# Mutating a nanobody against an antibiotic biosynthesis monooxygenase

The starting design was a 119-residue nanobody modelled against an antibiotic biosynthesis monooxygenase from Paracoccaceae.

Target sequence: MSTQPATITAEGAGPVLEIVTFRLLDGTDEAAFLTAAAGTEALLRERGSLVRRALVRDADGLWTDVVEWTSIEAAMAAAEAVMSHPDFAPFGAMIDPGTVTMRHAPIRWRMD

Starting nanobody: QVQLQESGGGLVQAGGSLRLSCAASGTSPIYYIDGWYRQAPGKQREWVAGIASFGGTKYADFVKGRFTISRDNAKNTVFLQMNSLKPEDTAVYYCNRESNYNGEIDNPWGKGTQVTVSS

Modelled complex:
């Protein structure tokens, strides 16, 4: 009776969720940050693999940027193309770099 | 796995400048933070500056605008430009690359480069 954990077999060409958590630099204005986040929209859509995005913040000031991509390959290609792009810089500059974590996980189920 | 090599340290008079380099080799993670740290004799290692793979930077308060961290992505190299050096900046300077991707933490260190600032 040999099985691999389902998480190993979840790798594939299907959609993935990108989950990035972070805090902002001290003194960052939230409205300015949201404006900068909106400024990244065209860049992220340009590759045609973005399904949806939500940028959320909890009561303790932990932000989470949740992005659905059509595949892990699309997510990784987008990350490489985006990070040095000038439209990303205002958004990235407000983030405390020491607080960032990133995950990619295959979507196993969803509803709308 | 990433290997890091610092260079550019040396002896300099107070008020002088040095530029440290940290060359990275091996496979880089998708998301990482490069940092400069320093350790003076008898002290704990302290963070100096950091730069994320997406370009965001942060500095320790004691830097007070004297140091600038930067990256050349084509060379996979991070720099620390240190100006207006003071004797209290004397330390071994280390670079470090940290990633936290899918819950896996990887935190390799370089061997360090000595900076000595004479009065």
């Amino acid at each position: 009776m040999s099985t691999q954990p389902a998480t190993i077999t979840a790798e594939g060409a299907g959609p993935v969720l990108e989950i990035v958590t972070f805090r902002l630099l001290d003194g960052t204005d939230e409205a300015a940050f949201l404006t900068a986040a909106a400024g990244t929209e065209a860049l992220l859509r340009e590759r045609g693999s973005l399904v949806r995005r939500a940028l959320v913040r909890d009561a303790d000031g932990l932000w989470t940027d949740v992005v659905e991509w059509t595949s892990i390959e699309a997510a990784m290609a987008a990350a490489e193309a985006v990070m040095s792009h000038p439209d990303f810089a205002p958004f990235g500059a407000m983030i405390d770099p020491g607080t960032v974590t990133m995950r990619h996980a295959p979507i196993r189920w969803r509803m709308d | 796995q990433v290997q890091l090599q610092e260079s550019g340290g040396g002896l300099v008079q107070a008020g002088g400048s040095l530029r440290l380099s940290c060359a990275a080799s091996g496979t880089s993670p998708i998301y990482y933070i490069d940092g400069w740290y320093r350790q003076a004799p008898g002290k704990q290692r302290e963070w100096v500056a950091g730069i994320a793979s997406f370009g965001g930077t942060k500095y320790a308060d004691f830097v007070k605008g004297r140091f600038t961290i930067s990256r050349d992505n084509a060379k996979n190299t991070v720099f620390l430009q240190m100006n207006s050096l003071k004797p209290e900046d004397t330390a071994v300077y280390y670079c470090n690359r940290e990633s936290n991707y899918n819950g896996e933490i990887d935190n390799p260190w370089g061997k360090g480069t000595q900076v000595t600032v004479s009065s």

All structures and binding outcomes here were computed, and none was measured in an experiment. Numbering runs sequentially along each chain, without an antibody scheme.

In the binder's CDR1 loop, I30 and Y31 lay against a hydrophobic patch around target M102, while I33 touched target P97. In CDR2, F54 sat among target F88, G92, I95 and V100, and K58 formed a salt bridge with target D96. CDR3 ran along a target strand, where binder N100 and N102 made backbone-to-backbone hydrogen bonds with target M102.

## I30L/Y31R

Binder I30 touched target M76, A79 and M102, and binder Y31 touched target V100 and M102. Carrying I30L/Y31R, the nanobody was predicted to bind far worse than the starting design. It could not be placed reliably, perhaps because a charged arginine suited this greasy patch poorly.

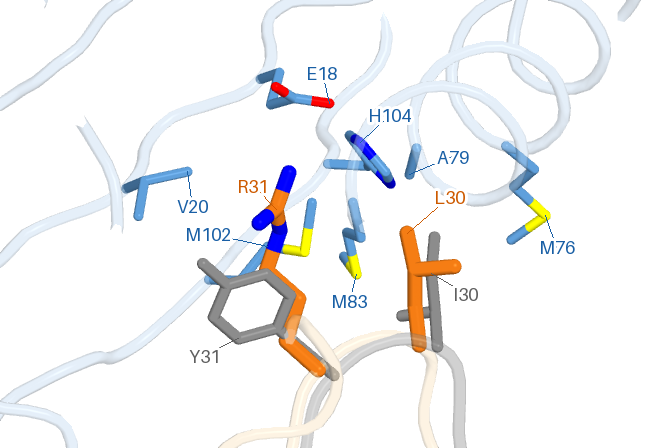
I30L/Y31R overlaid on the starting pose, with old side chains in gray, new ones in orange, and target residues including M76, A79 and M102 in blue. These views use one predicted model apiece and draw its polar contacts as dashes; the text follows the consensus of the predictions, so the two can differ.

## Y31I/Y101S

This mutant replaced binder Y31 along with Y101, which rested on target M102 and hydrogen-bonded to target H104. The computed verdict was much weaker binding. Binder I31 reached target M83 and M102, but S101 only grazed the strand, and binder N102 lost its hydrogen bonds. Removing the ring at 101 probably unseated CDR3.

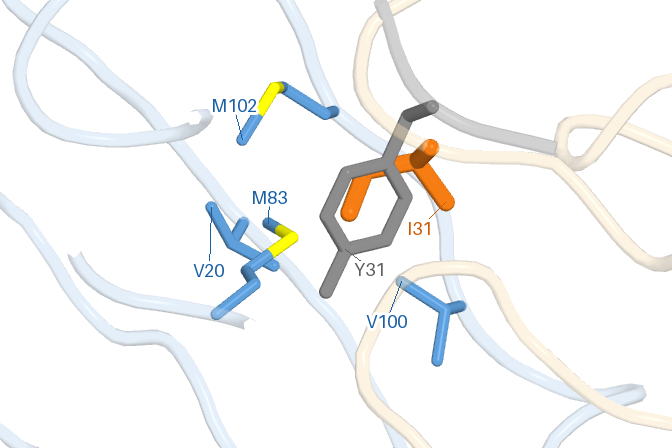
Y31I beside target V20, M83, V100 and M102.

## Y31L/G56L

Leucines replaced binder Y31, beside target V100 and M102, and binder G56, which skimmed target G92 and P97. The predicted effect was a far looser hold. No dependable pose emerged to show which mutation was responsible.

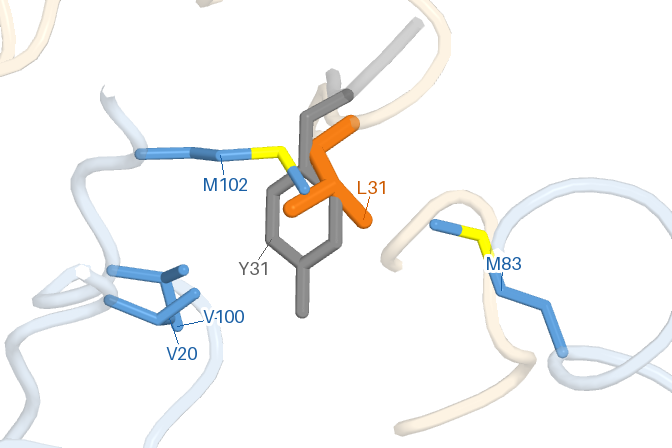
Y31L overlaid on the starting pose, near target M83, V100 and M102.

## S53P/N102R

Binder S53 brushed target M83, while binder N102 hydrogen-bonded to the backbone of target M102 and H104. Against the starting design, S53P/N102R greatly diminished predicted binding. The pose became uncertain. Proline may have distorted CDR2, or arginine may have disturbed the strand pairing.

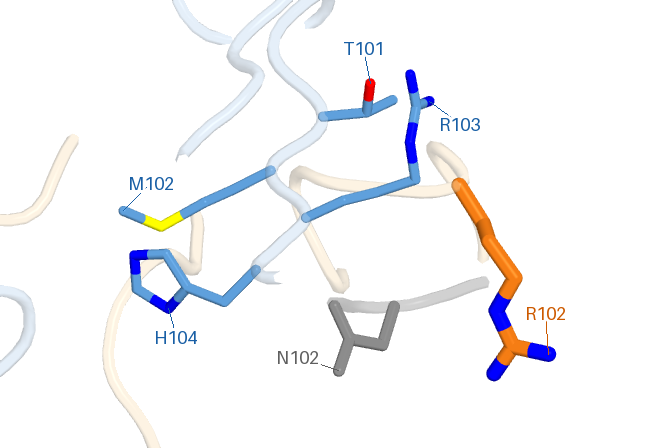
N102R overlaid on the starting pose, along target T101 to H104.

## Y31F/E98R

Y31F removed a hydroxyl from the ring lying on target V100 and M102, and E98R reversed the charge of a binder residue with no lasting target contact. With both in place, expected affinity was higher, and this mutant became the current lead.

Binder F31 kept the same partners and R98 still made no stable contact, so the contacts did not explain the gain. A less polar ring may have helped, as may a positive charge near an acidic target.

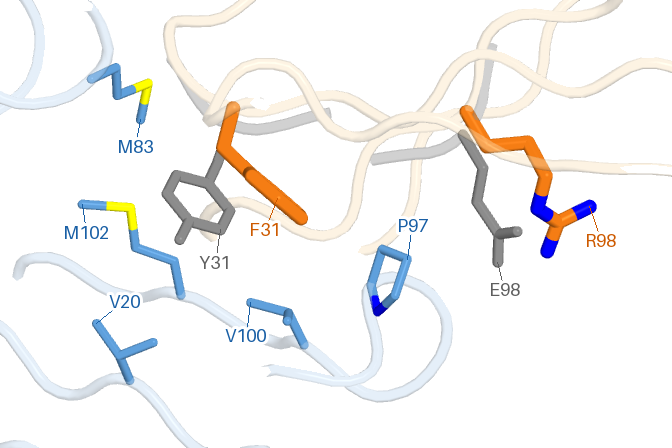
Y31F/E98R with target M83, P97, V100 and M102.

## F31L/Y101E

Binder F31 lay on target V100 and M102, and binder Y101 on target M102 and H104. Carrying F31L/Y101E, the nanobody was predicted to bind far worse than the current lead. Leucine kept its predecessor's partners, but glutamate lost target H104, and binder N100 lost its backbone hydrogen bond. That made Y101E the likelier cause.

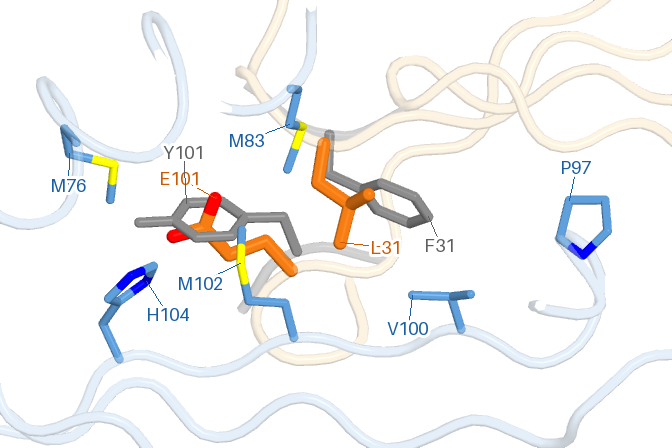
F31L/Y101E with target V100, M102 and H104.

## F54W/N100F

In the current lead, F54 nestled among target M83, F88, G92, I95, P97 and V100, while binder N100 touched target T101. The computed verdict was improved binding, and both mutations were carried forward.

Binder W54 kept those neighbours and added a hydrogen bond to the backbone of target G92, which a phenylalanine ring cannot donate. Binder F100 retained its backbone bond and settled on target V100 and M102. Binder F31 shifted from target V100 toward M76, A79 and M83, while binder N102 lost its bond to target H104. Either new ring could have helped by burying more hydrophobic surface.

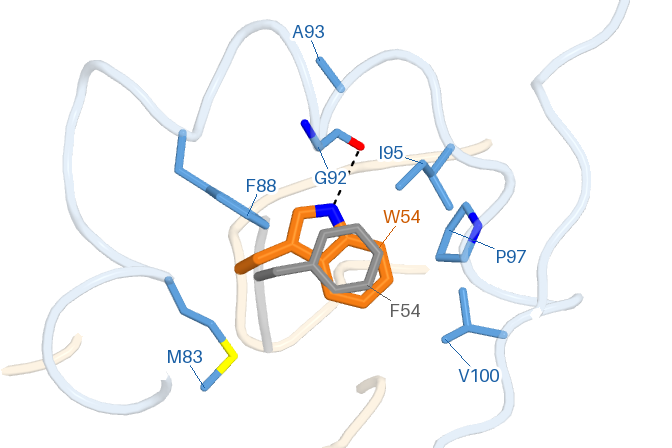
F54W among target M83, F88, G92, I95 and P97.

## W54I/F100W

Binder W54 occupied the pocket around target F88 and G92, and binder F100 covered target V100 and M102. W54I/F100W left the modelled hold much looser. Binder W100 gained a hydrogen bond to the backbone of target P97, but isoleucine reached only target F88. Emptying the pocket probably outweighed the new bond.

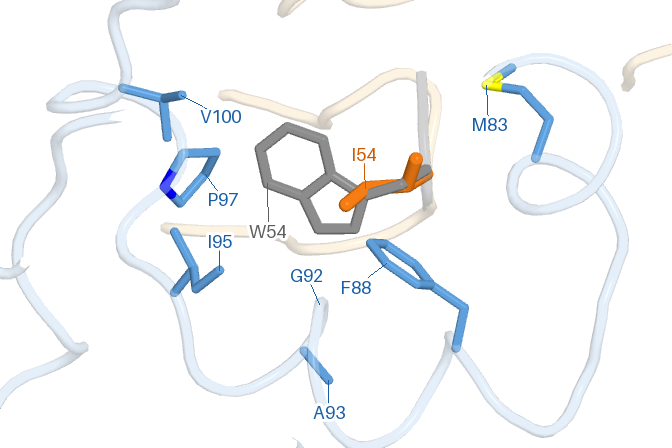
W54I among target M83, F88, G92 and I95.

## F31I/F100E

Binder F31 now touched target M76, A79, M83 and M102, sharing the last with binder F100. Compared with the current lead, F31I/F100E reduced predicted binding. Isoleucine lost target M76 and A79, though binder I30 took them up. Glutamate kept the backbone bond but turned to target T101, plausibly leaving hydrophobic surface uncovered.

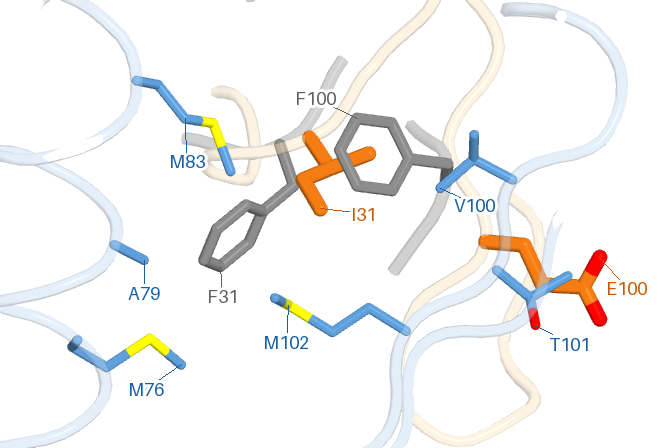
F31I/F100E with target M76, A79, M83 and V100 to M102.

## F31M/F100I

The same two binder rings, both touching target M102, gave way to methionine and isoleucine. Expected affinity was about unchanged, and the current lead stayed. Binder I100 held target V100 and M102. Binder M31 kept only target A79, but binder I30 moved onto target M76 and A79. Hydrophobic character apparently could suffice without a ring at either position.

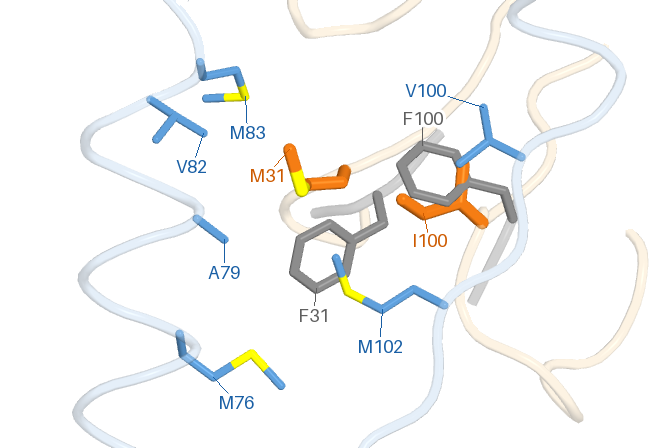
F31M/F100I with target M76, A79, V100 and M102.

## F100N/Y101H

Binder F100, on target V100 and M102, reverted to asparagine. Histidine replaced binder Y101, which touched target M76, M102, R103 and H104. This nanobody was predicted to bind worse than the current lead. Histidine lost target R103 but preserved the hydrogen bond to target H104, while asparagine returned to target T101. Reduced hydrophobic contact was a likely cost.

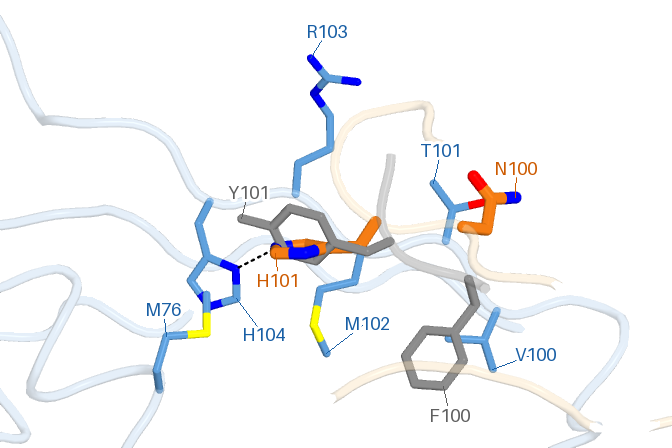
F100N/Y101H with target M76 and V100 to H104.

## F100Q/Y101D

Binder F100 and Y101, lying along the target from V100 to H104, became glutamine and aspartate. The computed verdict was much poorer binding. Glutamine kept target V100 and the backbone bond, but aspartate hardly reached the strand. A short, charged side chain seemed a poor substitute for tyrosine's broad face.

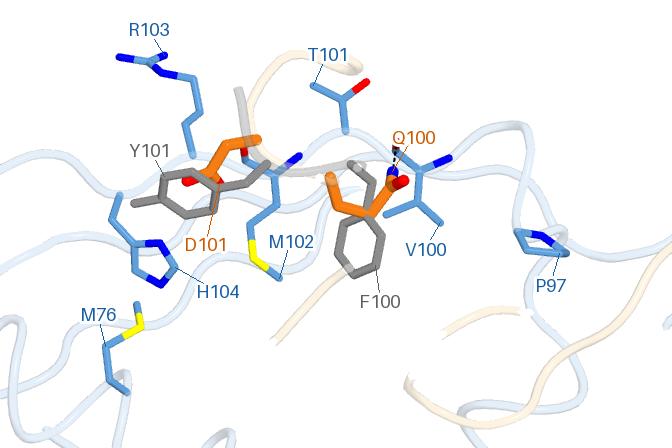
F100Q/Y101D with target V100, M102, R103 and H104.

## W54H/N102L

Both binder residues hydrogen-bonded to the target's backbone, W54 at target G92 and N102 at target M102. The predicted effect of W54H/N102L was a far weaker grip. No trustworthy pose remained, though histidine may have been too small and polar for the pocket.

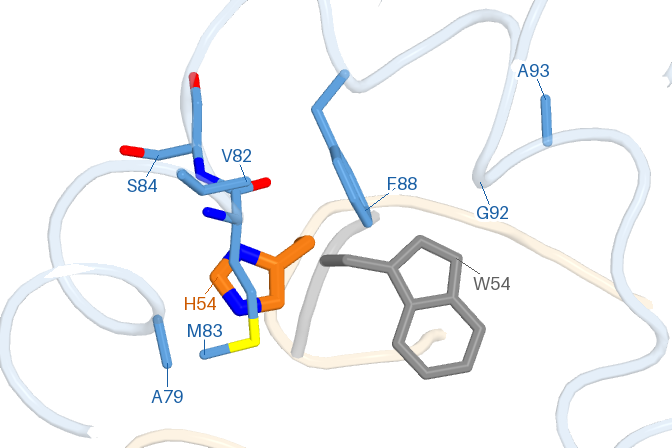
W54H overlaid on the current lead's pose, near target M83, F88 and G92.

## S53D/K58L

Binder S53 grazed target M83, while binder K58 touched target L25 and P97 and paired with target D96. Relative to the current lead, S53D/K58L sharply diminished predicted binding. The mutant had no reliable placement. Leucine cannot form the salt bridge, and the added aspartate may have compounded that loss.

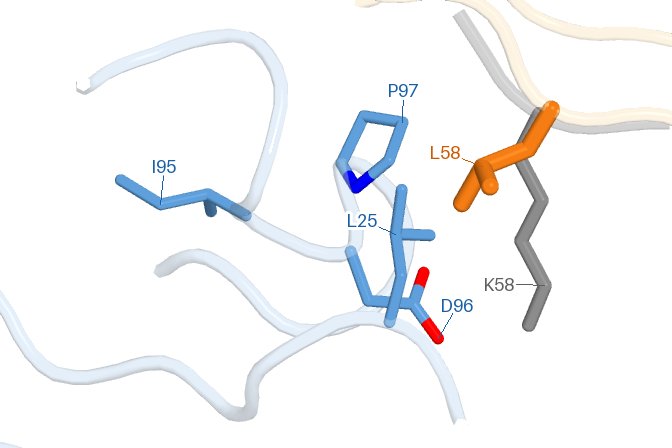
K58L overlaid on the current lead's pose, near target L25, D96 and P97.

## F31W/W54I

This mutant enlarged binder F31, on target M76, A79, M83 and M102, and shrank binder W54 in its pocket. With these mutations, expected affinity was far lower. Binder W31 kept only target A79 and M102, and isoleucine again touched just target F88, suggesting an underfilled pocket.

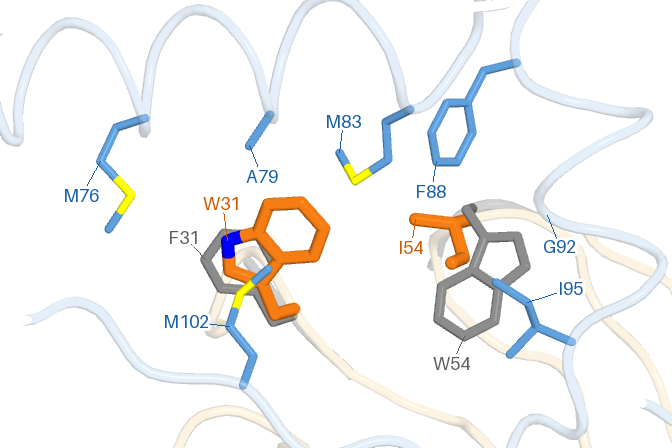
F31W/W54I with target A79, M83, F88 and M102.

## G50F/E104N

Neither binder G50 nor E104 made lasting contact with the target. Carrying G50F/E104N, the nanobody was predicted to bind better and became the current lead. Binder F50 now rested on target P97 and G98, while binder N104 stayed clear. The ring probably extended the interface, although shedding a negative charge could also have helped.

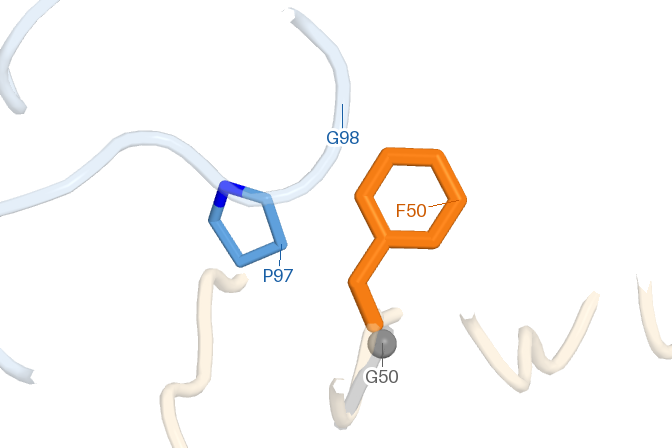
G50F beside target P97 and G98.

## F31Y/R98D

Binder F31 still lay on target M76, A79, M83 and M102, and binder R98 now hydrogen-bonded to the backbone of target G98. The computed verdict on F31Y/R98D was much worse binding. Aspartate lost that bond, tyrosine lost target M76, and binder F100 lost its backbone bond. The charge reversal, the added hydroxyl or both may have shifted the loops.

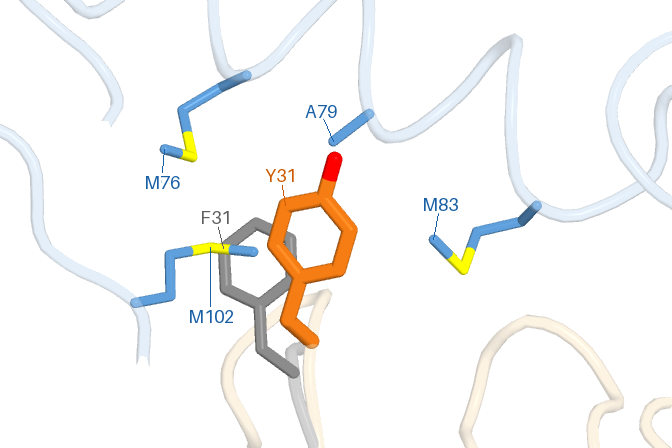
F31Y with target M76, A79, M83 and M102.

## I33V/F50I

Binder I33 and F50 both touched target P97, with the ring also reaching target G98. I33V/F50I left the modelled hold about as tight, and the current lead was retained. Both smaller side chains still met target P97, suggesting that covering the proline mattered more than reaching its neighbour.

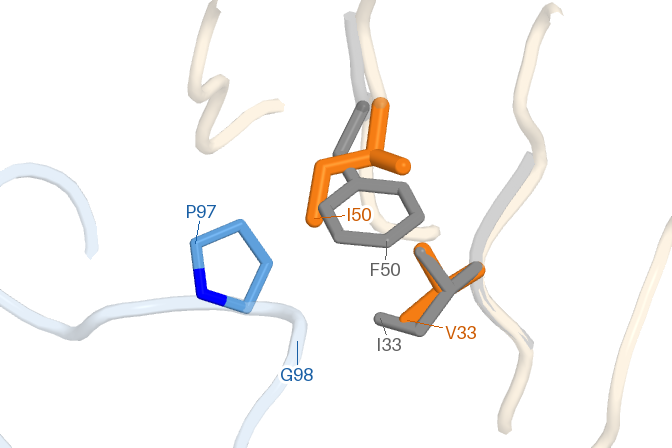
I33V/F50I beside target P97 and G98.

## Y31F/G50F/F54W/E98R/N100F/E104N

The best design combined Y31F/E98R, F54W/N100F and G50F/E104N. It had a confidently modelled interface and was predicted to bind far better than the start.

Final nanobody: QVQLQESGGGLVQAGGSLRLSCAASGTSPIFYIDGWYRQAPGKQREWVAFIASWGGTKYADFVKGRFTISRDNAKNTVFLQMNSLKPEDTAVYYCNRRSFYNGNIDNPWGKGTQVTVSS

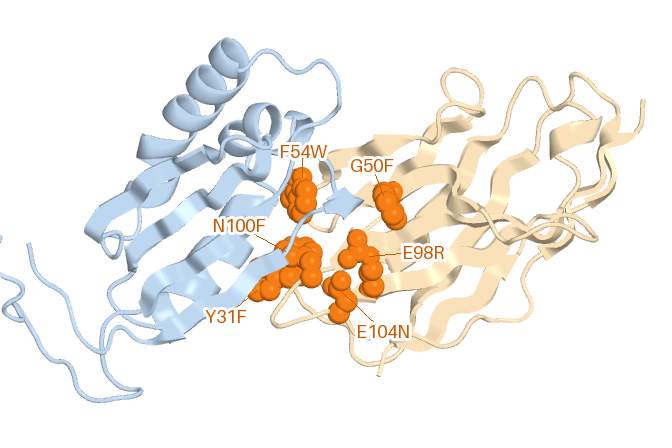
The whole final complex, with the target in pale blue, the binder in pale orange and the mutated side chains as orange spheres.

## What this target wants from a binder

Because mutations came in pairs, preferences at single positions remain inferences. In CDR2, the predictions favored tryptophan at binder 54, filling the pocket and bonding to target G92, and lysine at binder 58, opposite target D96. They also favored hydrophobic side chains at binder 33 and 50, over target P97. At binder 31, phenylalanine suited the methionine-rich patch, and methionine was tolerated.

In CDR3, they favored backbone pairing with target M102 through binder 100 and 102, with phenylalanine or isoleucine at 100. Tyrosine did best at binder 101, against target H104, and arginine at binder 98, near target G98.

The changes to avoid, by these predictions, were smaller side chains at binder 54, polar ones at 100, small or acidic ones at 101, an acid at 98, and loss of the salt bridge at 58.